Side-chain replacements in a minibinder against the UPF0102 protein D0544_09950

The starting design was a 63-residue minibinder with two helices, modelled against the UPF0102 protein D0544_09950 from Pseudomonadota. All structures and binding outcomes described here were computed, and none was measured.

Target sequence (possibly one domain of the protein): MRWILKQKFNRGQLAENQALSFLQRQGLHLLTRNYAWRGGELDLVMETEGTIVFVEVRQRTSACYGTAQESLSSHKRQRLIQCAQHYLQTQQLCHKPCRFDVLAANGKPRSGQFDFDWIQNAITL

Starting binder: RERIIRILEFLQQILEELNRRVREIYRRAGGGPSPADRRELEAYFEAQEIVLRMQYILVELLQ

The two are predicted to dock like this:
Amino acid sequence: MRWILKQKFNRGQLAENQALSFLQRQGLHLLTRNYAWRGGELDLVMETEGTIVFVEVRQRTSACYGTAQESLSSHKRQRLIQCAQHYLQTQQLCHKPCRFDVLAANGKPRSGQFDFDWIQNAITL
Amino acid sequence: RERIIRILEFLQQILEELNRRVREIYRRAGGGPSPADRRELEAYFEAQEIVLRMQYILVELLQ
């Protein structure tokens, strides 16, 4: 499966793998990864203390074209919210509180590890 | 190049198993792992760190 392997081994996937390990160390439970629906994608869907946490993993680089602009875009925000609502409905989790967090990977990793800034409730519903 | 990709495949399989073991401890413990669970978790977290470091190094070699 060359296409799957090629997709799995880019720097974005490495940051997501490390983000998952970081959040697990914080006690969050993984529910699913890379959930996609109608043009929205949820990087990590996690749970802590009965709250569903949708996590967006981002790399901060010197070339941040569109990244800050996209995080402020009402179009992207709307797609993420709709995707999250679809996940909650499909999994029968609409009764649970939820939030959106951002995990920002800073610069190039030292010793192969990213430094993460964890921004809880980064996207208001 | 092909050898590196095969090693990355193996490392990804190890990482996925470690993730599964962490999820299982949290699932069985509810919201509060015991001291024994926390020792087991720390071992898995240390193994994850090693695997993640190796993945980074190998992906850099593919660049």

Both binder helices lay along the target helix that includes L14, N17, Q24 and R25. The first also reached target L5 and F9 near the N-terminus and the strand carrying H29 and L30, while the second touched the target loop from P109 to Q113. Each trial was built on the current lead, initially this design, and compared with it.

Trial 1. The replacement I5Y changed a first-helix residue that had rested against target L5. It was predicted to strengthen binding and became the current lead. Tyrosine kept that contact and added target R2 and K6, suggesting that a longer side chain could reach more of the target's N-terminal segment.

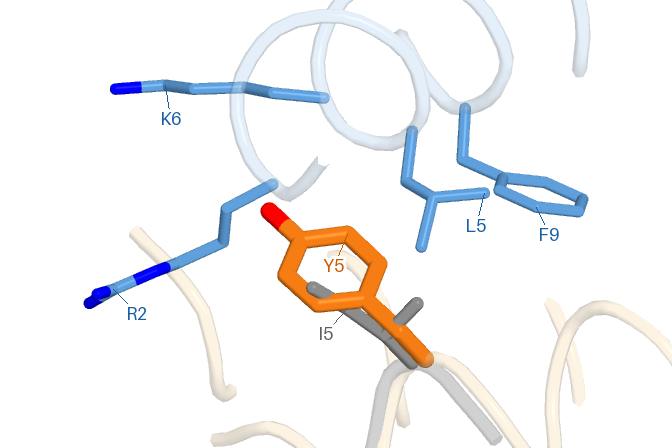
I5Y beside target R2, L5, K6 and F9, with the old side chain in gray, the new one in orange and target residues in blue. Here and below, any dashes link polar atoms that lie close in one sampled model; the text follows the consensus of the predictions, so the two can differ.

Trial 2. R23Y and Q55N were introduced together. Binder R23 had touched target L30 and hydrogen-bonded to its backbone, while Q55, in the second helix, had touched target L14 and hydrogen-bonded to target N17. The calculation strongly disfavored the pair. Tyrosine met target H29 instead, and the shorter asparagine retained only target L14. Either lost hydrogen bond could have contributed.

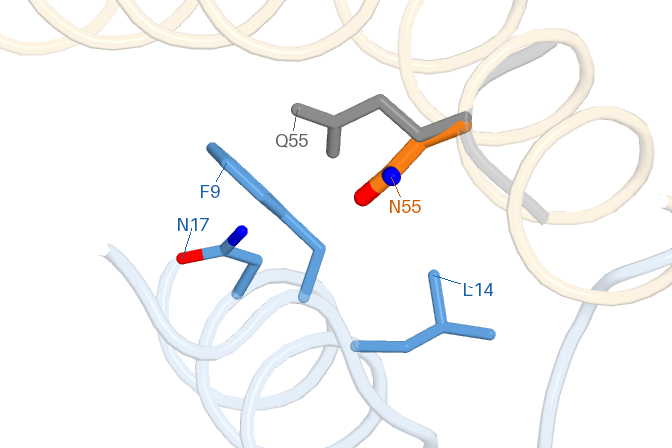
Q55N with target F9, L14 and N17.

Trial 3. R23K and R53E replaced arginines that had hydrogen-bonded to the backbone of target L30 and S111, respectively. The variant underperformed in silico. Lysine only grazed target L30 and L31, and glutamate stayed against target S111 without the bond. Weaker backbone anchoring or the charge reversal may have been responsible.

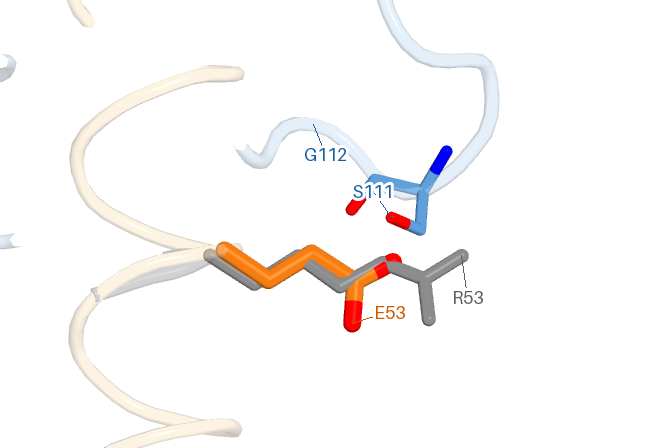
R53E near target S111 and G112.

Trial 4. Y26M altered a residue late in the first helix, whose ring had lain against target G27 and H29 and which had hydrogen-bonded to the backbone of target Q24. Binding was predicted to weaken. Methionine kept only target G27, consistent with a site that suits a flat ring bearing a hydroxyl donor.

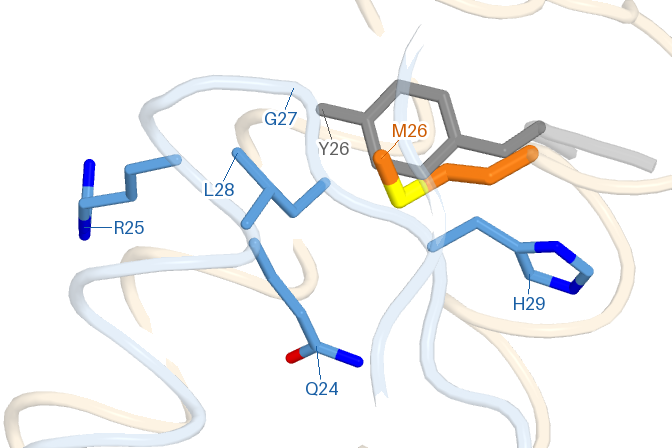
Y26M with target Q24, R25, G27, L28 and H29.

Trial 5. Y26R put arginine in place of the same tyrosine, which had engaged target Q24, G27 and H29. It was heavily disfavored by the calculation. The binder adopted a different pose, with the arginine hydrogen-bonded to the backbone of target R33 and N34. A flexible, charged donor apparently could not substitute for tyrosine at the original site.

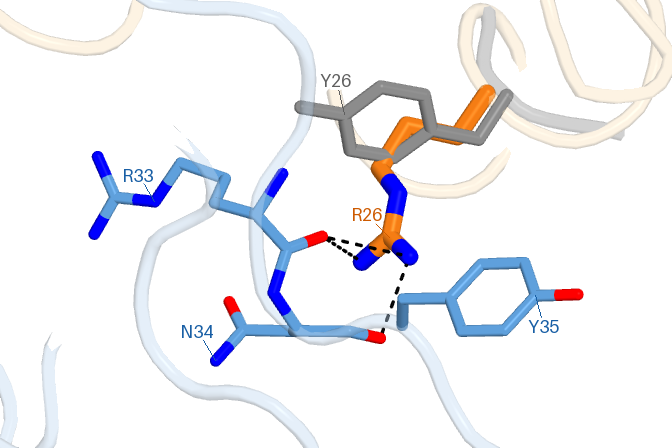
Y26R near target R33, N34 and Y35, with the old binder laid onto the new pose.

Trial 6. E49D and V59L both changed the second helix, where E49 had hydrogen-bonded to target Q113 and V59 had touched target F9 and L14. The pair outperformed the current lead in silico and was carried forward. Aspartate formed a salt bridge with target R25, and the larger leucine extended its contacts to target N10 and R11. Charge pairing and fuller packing were both plausible causes, and the trial did not separate them. Elsewhere, binder Y5 shifted to target K8, and binder E9 paired with target K6.

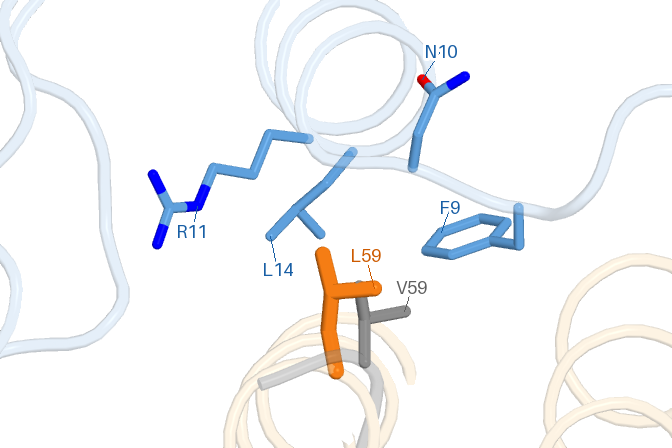
V59L among target F9, N10, R11 and L14.

Trial 7. L59Y enlarged the side chain lying against target F9, N10, R11 and L14. Predicted binding was essentially unchanged, and leucine was kept. Tyrosine held the same neighbors and added a hydrogen bond to the backbone of target R11. The site seemed to have room for a ring but to gain little from it.

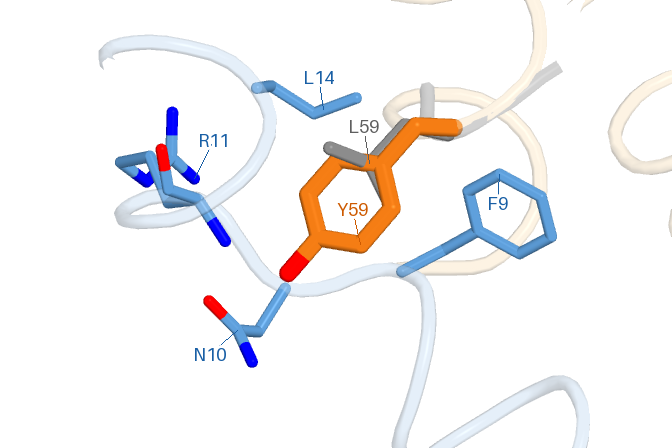
L59Y among target F9, N10, R11 and L14.

Trial 8. Y5I restored the original isoleucine where tyrosine had touched target K8, and Q55L replaced the glutamine that had touched target F9 and hydrogen-bonded to target N17. The combination was predicted to weaken binding severely. No reliable pose emerged, so new contacts could not be assigned. Because isoleucine had been compatible with the starting pose, suspicion fell more on leucine's inability to hydrogen-bond, although this was not tested alone.

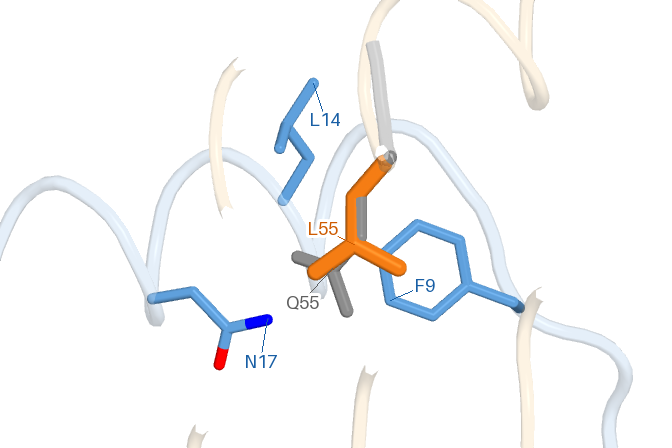
Q55L near target F9, L14 and N17, with the variant laid onto the earlier design's pose.

Trial 9. Y5R placed a positive charge where tyrosine had leaned on target K8. The calculation showed no clear preference, and tyrosine stayed. Arginine maintained the contact despite the like charges, suggesting that reach mattered more here than aromatic character.

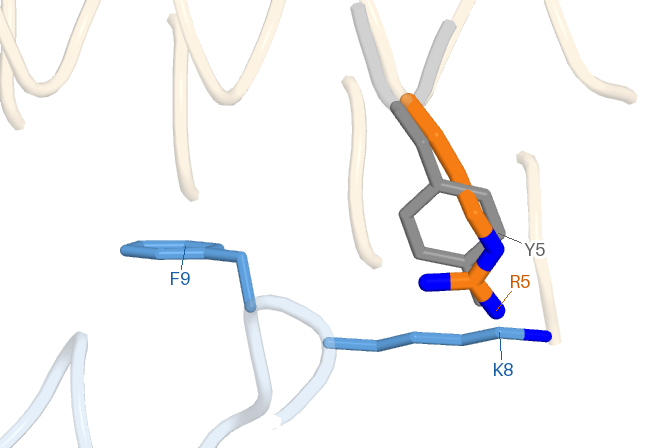
Y5R beside target K8 and F9.

Trial 10. L8Q made a polar residue of the first-helix leucine that had rested on target F9. The variant performed about as well as the current lead in silico and was not adopted. Glutamine still touched target F9, so this contact apparently did not require a fully hydrophobic side chain.

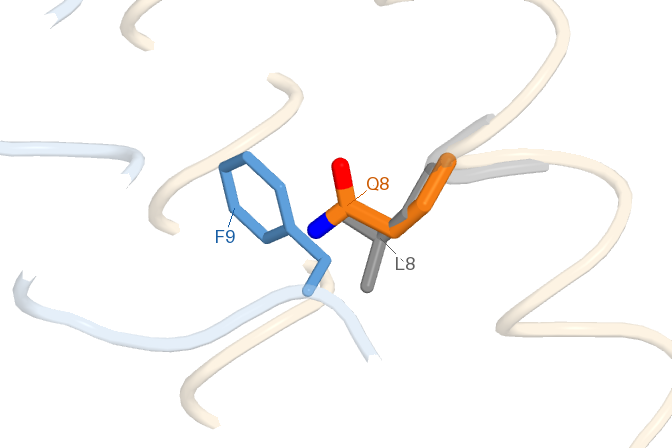
L8Q beside target F9.

Trial 11. Y56A removed a second-helix ring that had contacted target L14, P109 and G112 and hydrogen-bonded to the backbone of target P109. Predicted binding hardly moved, and the current lead was retained. Alanine touched only target G112. The contacts did not explain why so large a deletion was tolerated.

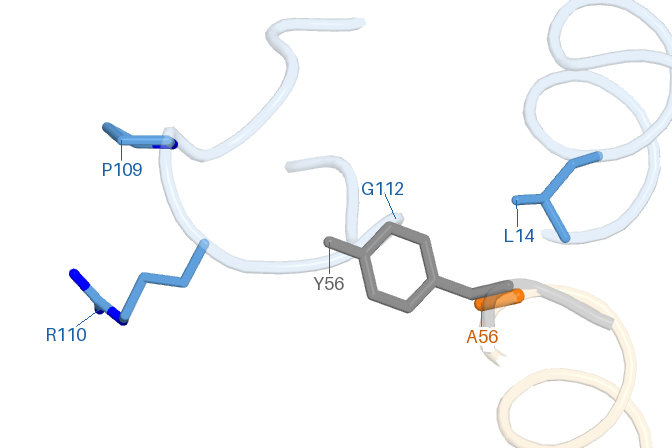
Y56A with target L14, P109, R110 and G112.

Trial 12. R23P and F45L replaced the arginine bonded to the backbone of target L30 and the second-helix phenylalanine lying across target Q24 and R25. The pair underperformed by a wide margin in silico. Proline made only glancing contacts, leucine kept target R25 but not Q24, and binder Y26 lost its hold on target Q24 and G27. Proline, which lacks a backbone NH, may have distorted the first helix, but the smaller leucine could also have contributed.

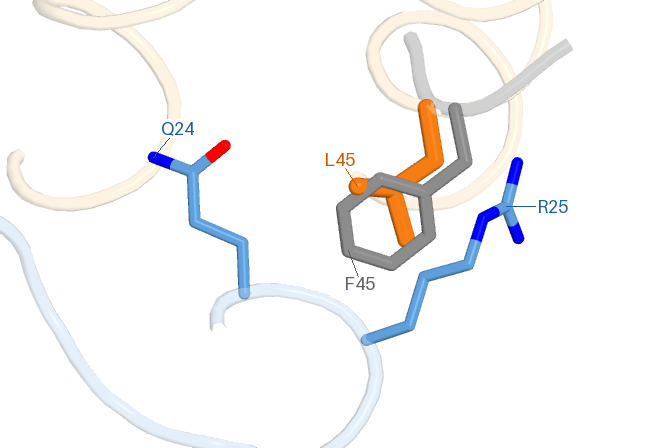
F45L next to target Q24 and R25.

Trial 13. N19V changed a first-helix asparagine that had only brushed target L20, Q24 and R33. The replacement was favored by the calculation and joined the current lead. Valine settled against target L20, and a backbone hydrogen bond to target Q24 appeared. A compact nonpolar group probably suited the neighboring leucine better than a poorly engaged amide had.

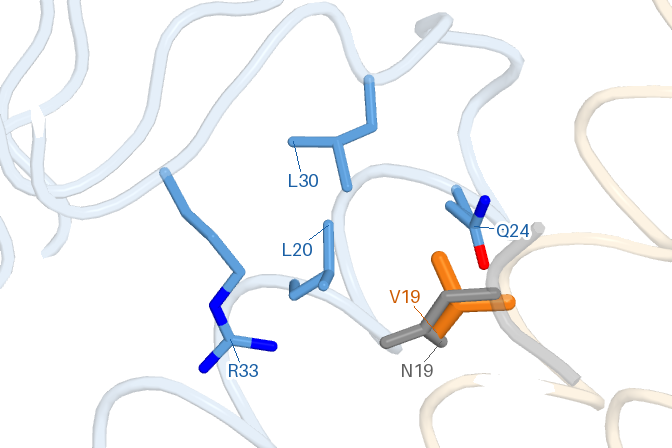
N19V with target L20, Q24, L30 and R33.

Trial 14. E46V and R53M removed charges from the second helix. Binder E46 had been at the fringe of target R25, and R53 had hydrogen-bonded to the backbone of target S111. The calculation was indifferent to the pair, which was not kept. Valine made no consistent target contact, and methionine scarcely reached target S111. Unless the effects cancelled, that hydrogen bond was dispensable, pointing to R23K or the added negative charge as the cause in trial 3.

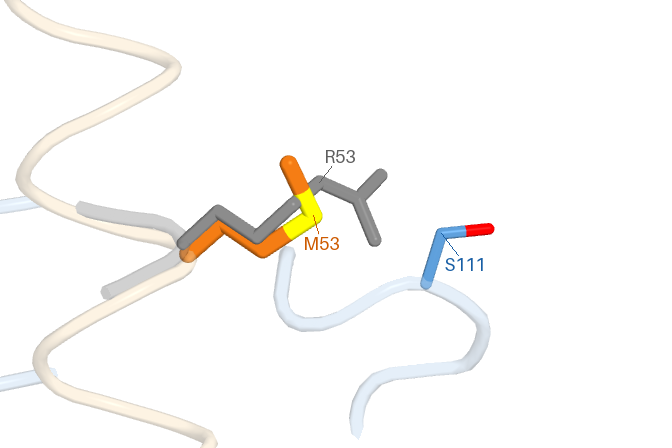
R53M near target S111.

Trial 15. F45L was combined with Q55M, replacing the ring on target Q24 and R25 and the amide that had touched target F9 and bonded to target N17. Binding was predicted to weaken greatly. Both new side chains kept their packing partners, but target N17 lost its hydrogen bonds to binder positions 55 and 12, and binder V19 lost its bond to target Q24. Disruption around target N17 would fit trials 2 and 8, although F45L had also figured in a large predicted loss.

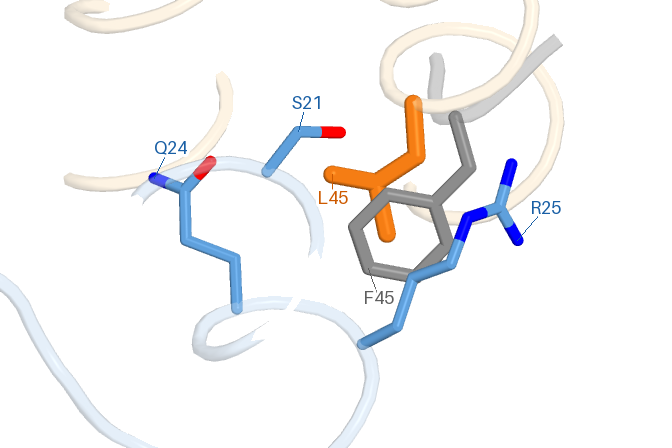
F45L with target S21, Q24 and R25.

Trial 16. L52Y and L59N replaced second-helix leucines, the first lying on target N17 and Q18 and the second on target F9, N10, R11 and L14. The calculation sharply disfavored the variant. Tyrosine gained hydrogen bonds to target S21 and the backbone of target N17, but asparagine touched only target L14. Binder Q48 also lost its hydrogen bond to target Q24. Lost packing at position 59, crowding at position 52, or both probably outweighed the new bonds.

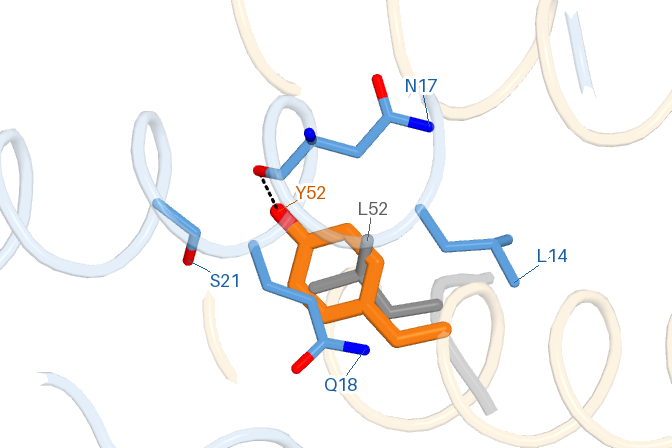
L52Y with target L14, N17, Q18 and S21.

The best design overall came from trial 13 and carried I5Y, N19V, E49D and V59L. Its interface was modelled with confidence, and it far outperformed the starting design in silico.

Final binder: RERIYRILEFLQQILEELVRRVREIYRRAGGGPSPADRRELEAYFEAQDIVLRMQYILLELLQ

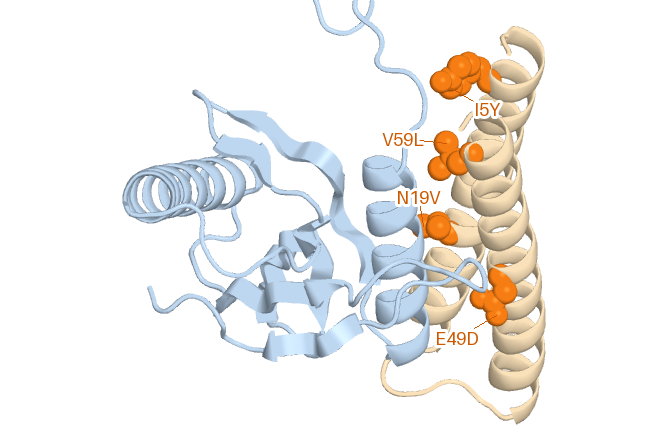
The final complex, with the target in pale blue, the binder in pale orange and side chains that differ from the start as orange spheres.

For this target, the predictions favored a binder that combined nonpolar packing with well-placed hydrogen bonds. The clearest evidence supported tyrosine at binder position 26, against target Q24, G27 and H29, and valine at position 19, against target L20. A long side chain, tyrosine or arginine, suited position 5. Leucine or tyrosine served at position 59, between target F9 and L14.

Paired replacements gave less certain support for Q55 bonded to target N17, R23 at the backbone of target L30, F45 across target Q24 and R25, L52 on target N17 and Q18, and aspartate at position 49 facing target R25. Binder positions 8, 46, 53 and 56 tolerated at least one substantial change. The predictions argued against replacing Y26 with methionine or arginine and, more tentatively, against shortening or removing the amide at position 55, putting proline in the first helix, or leaving a small polar residue at position 59.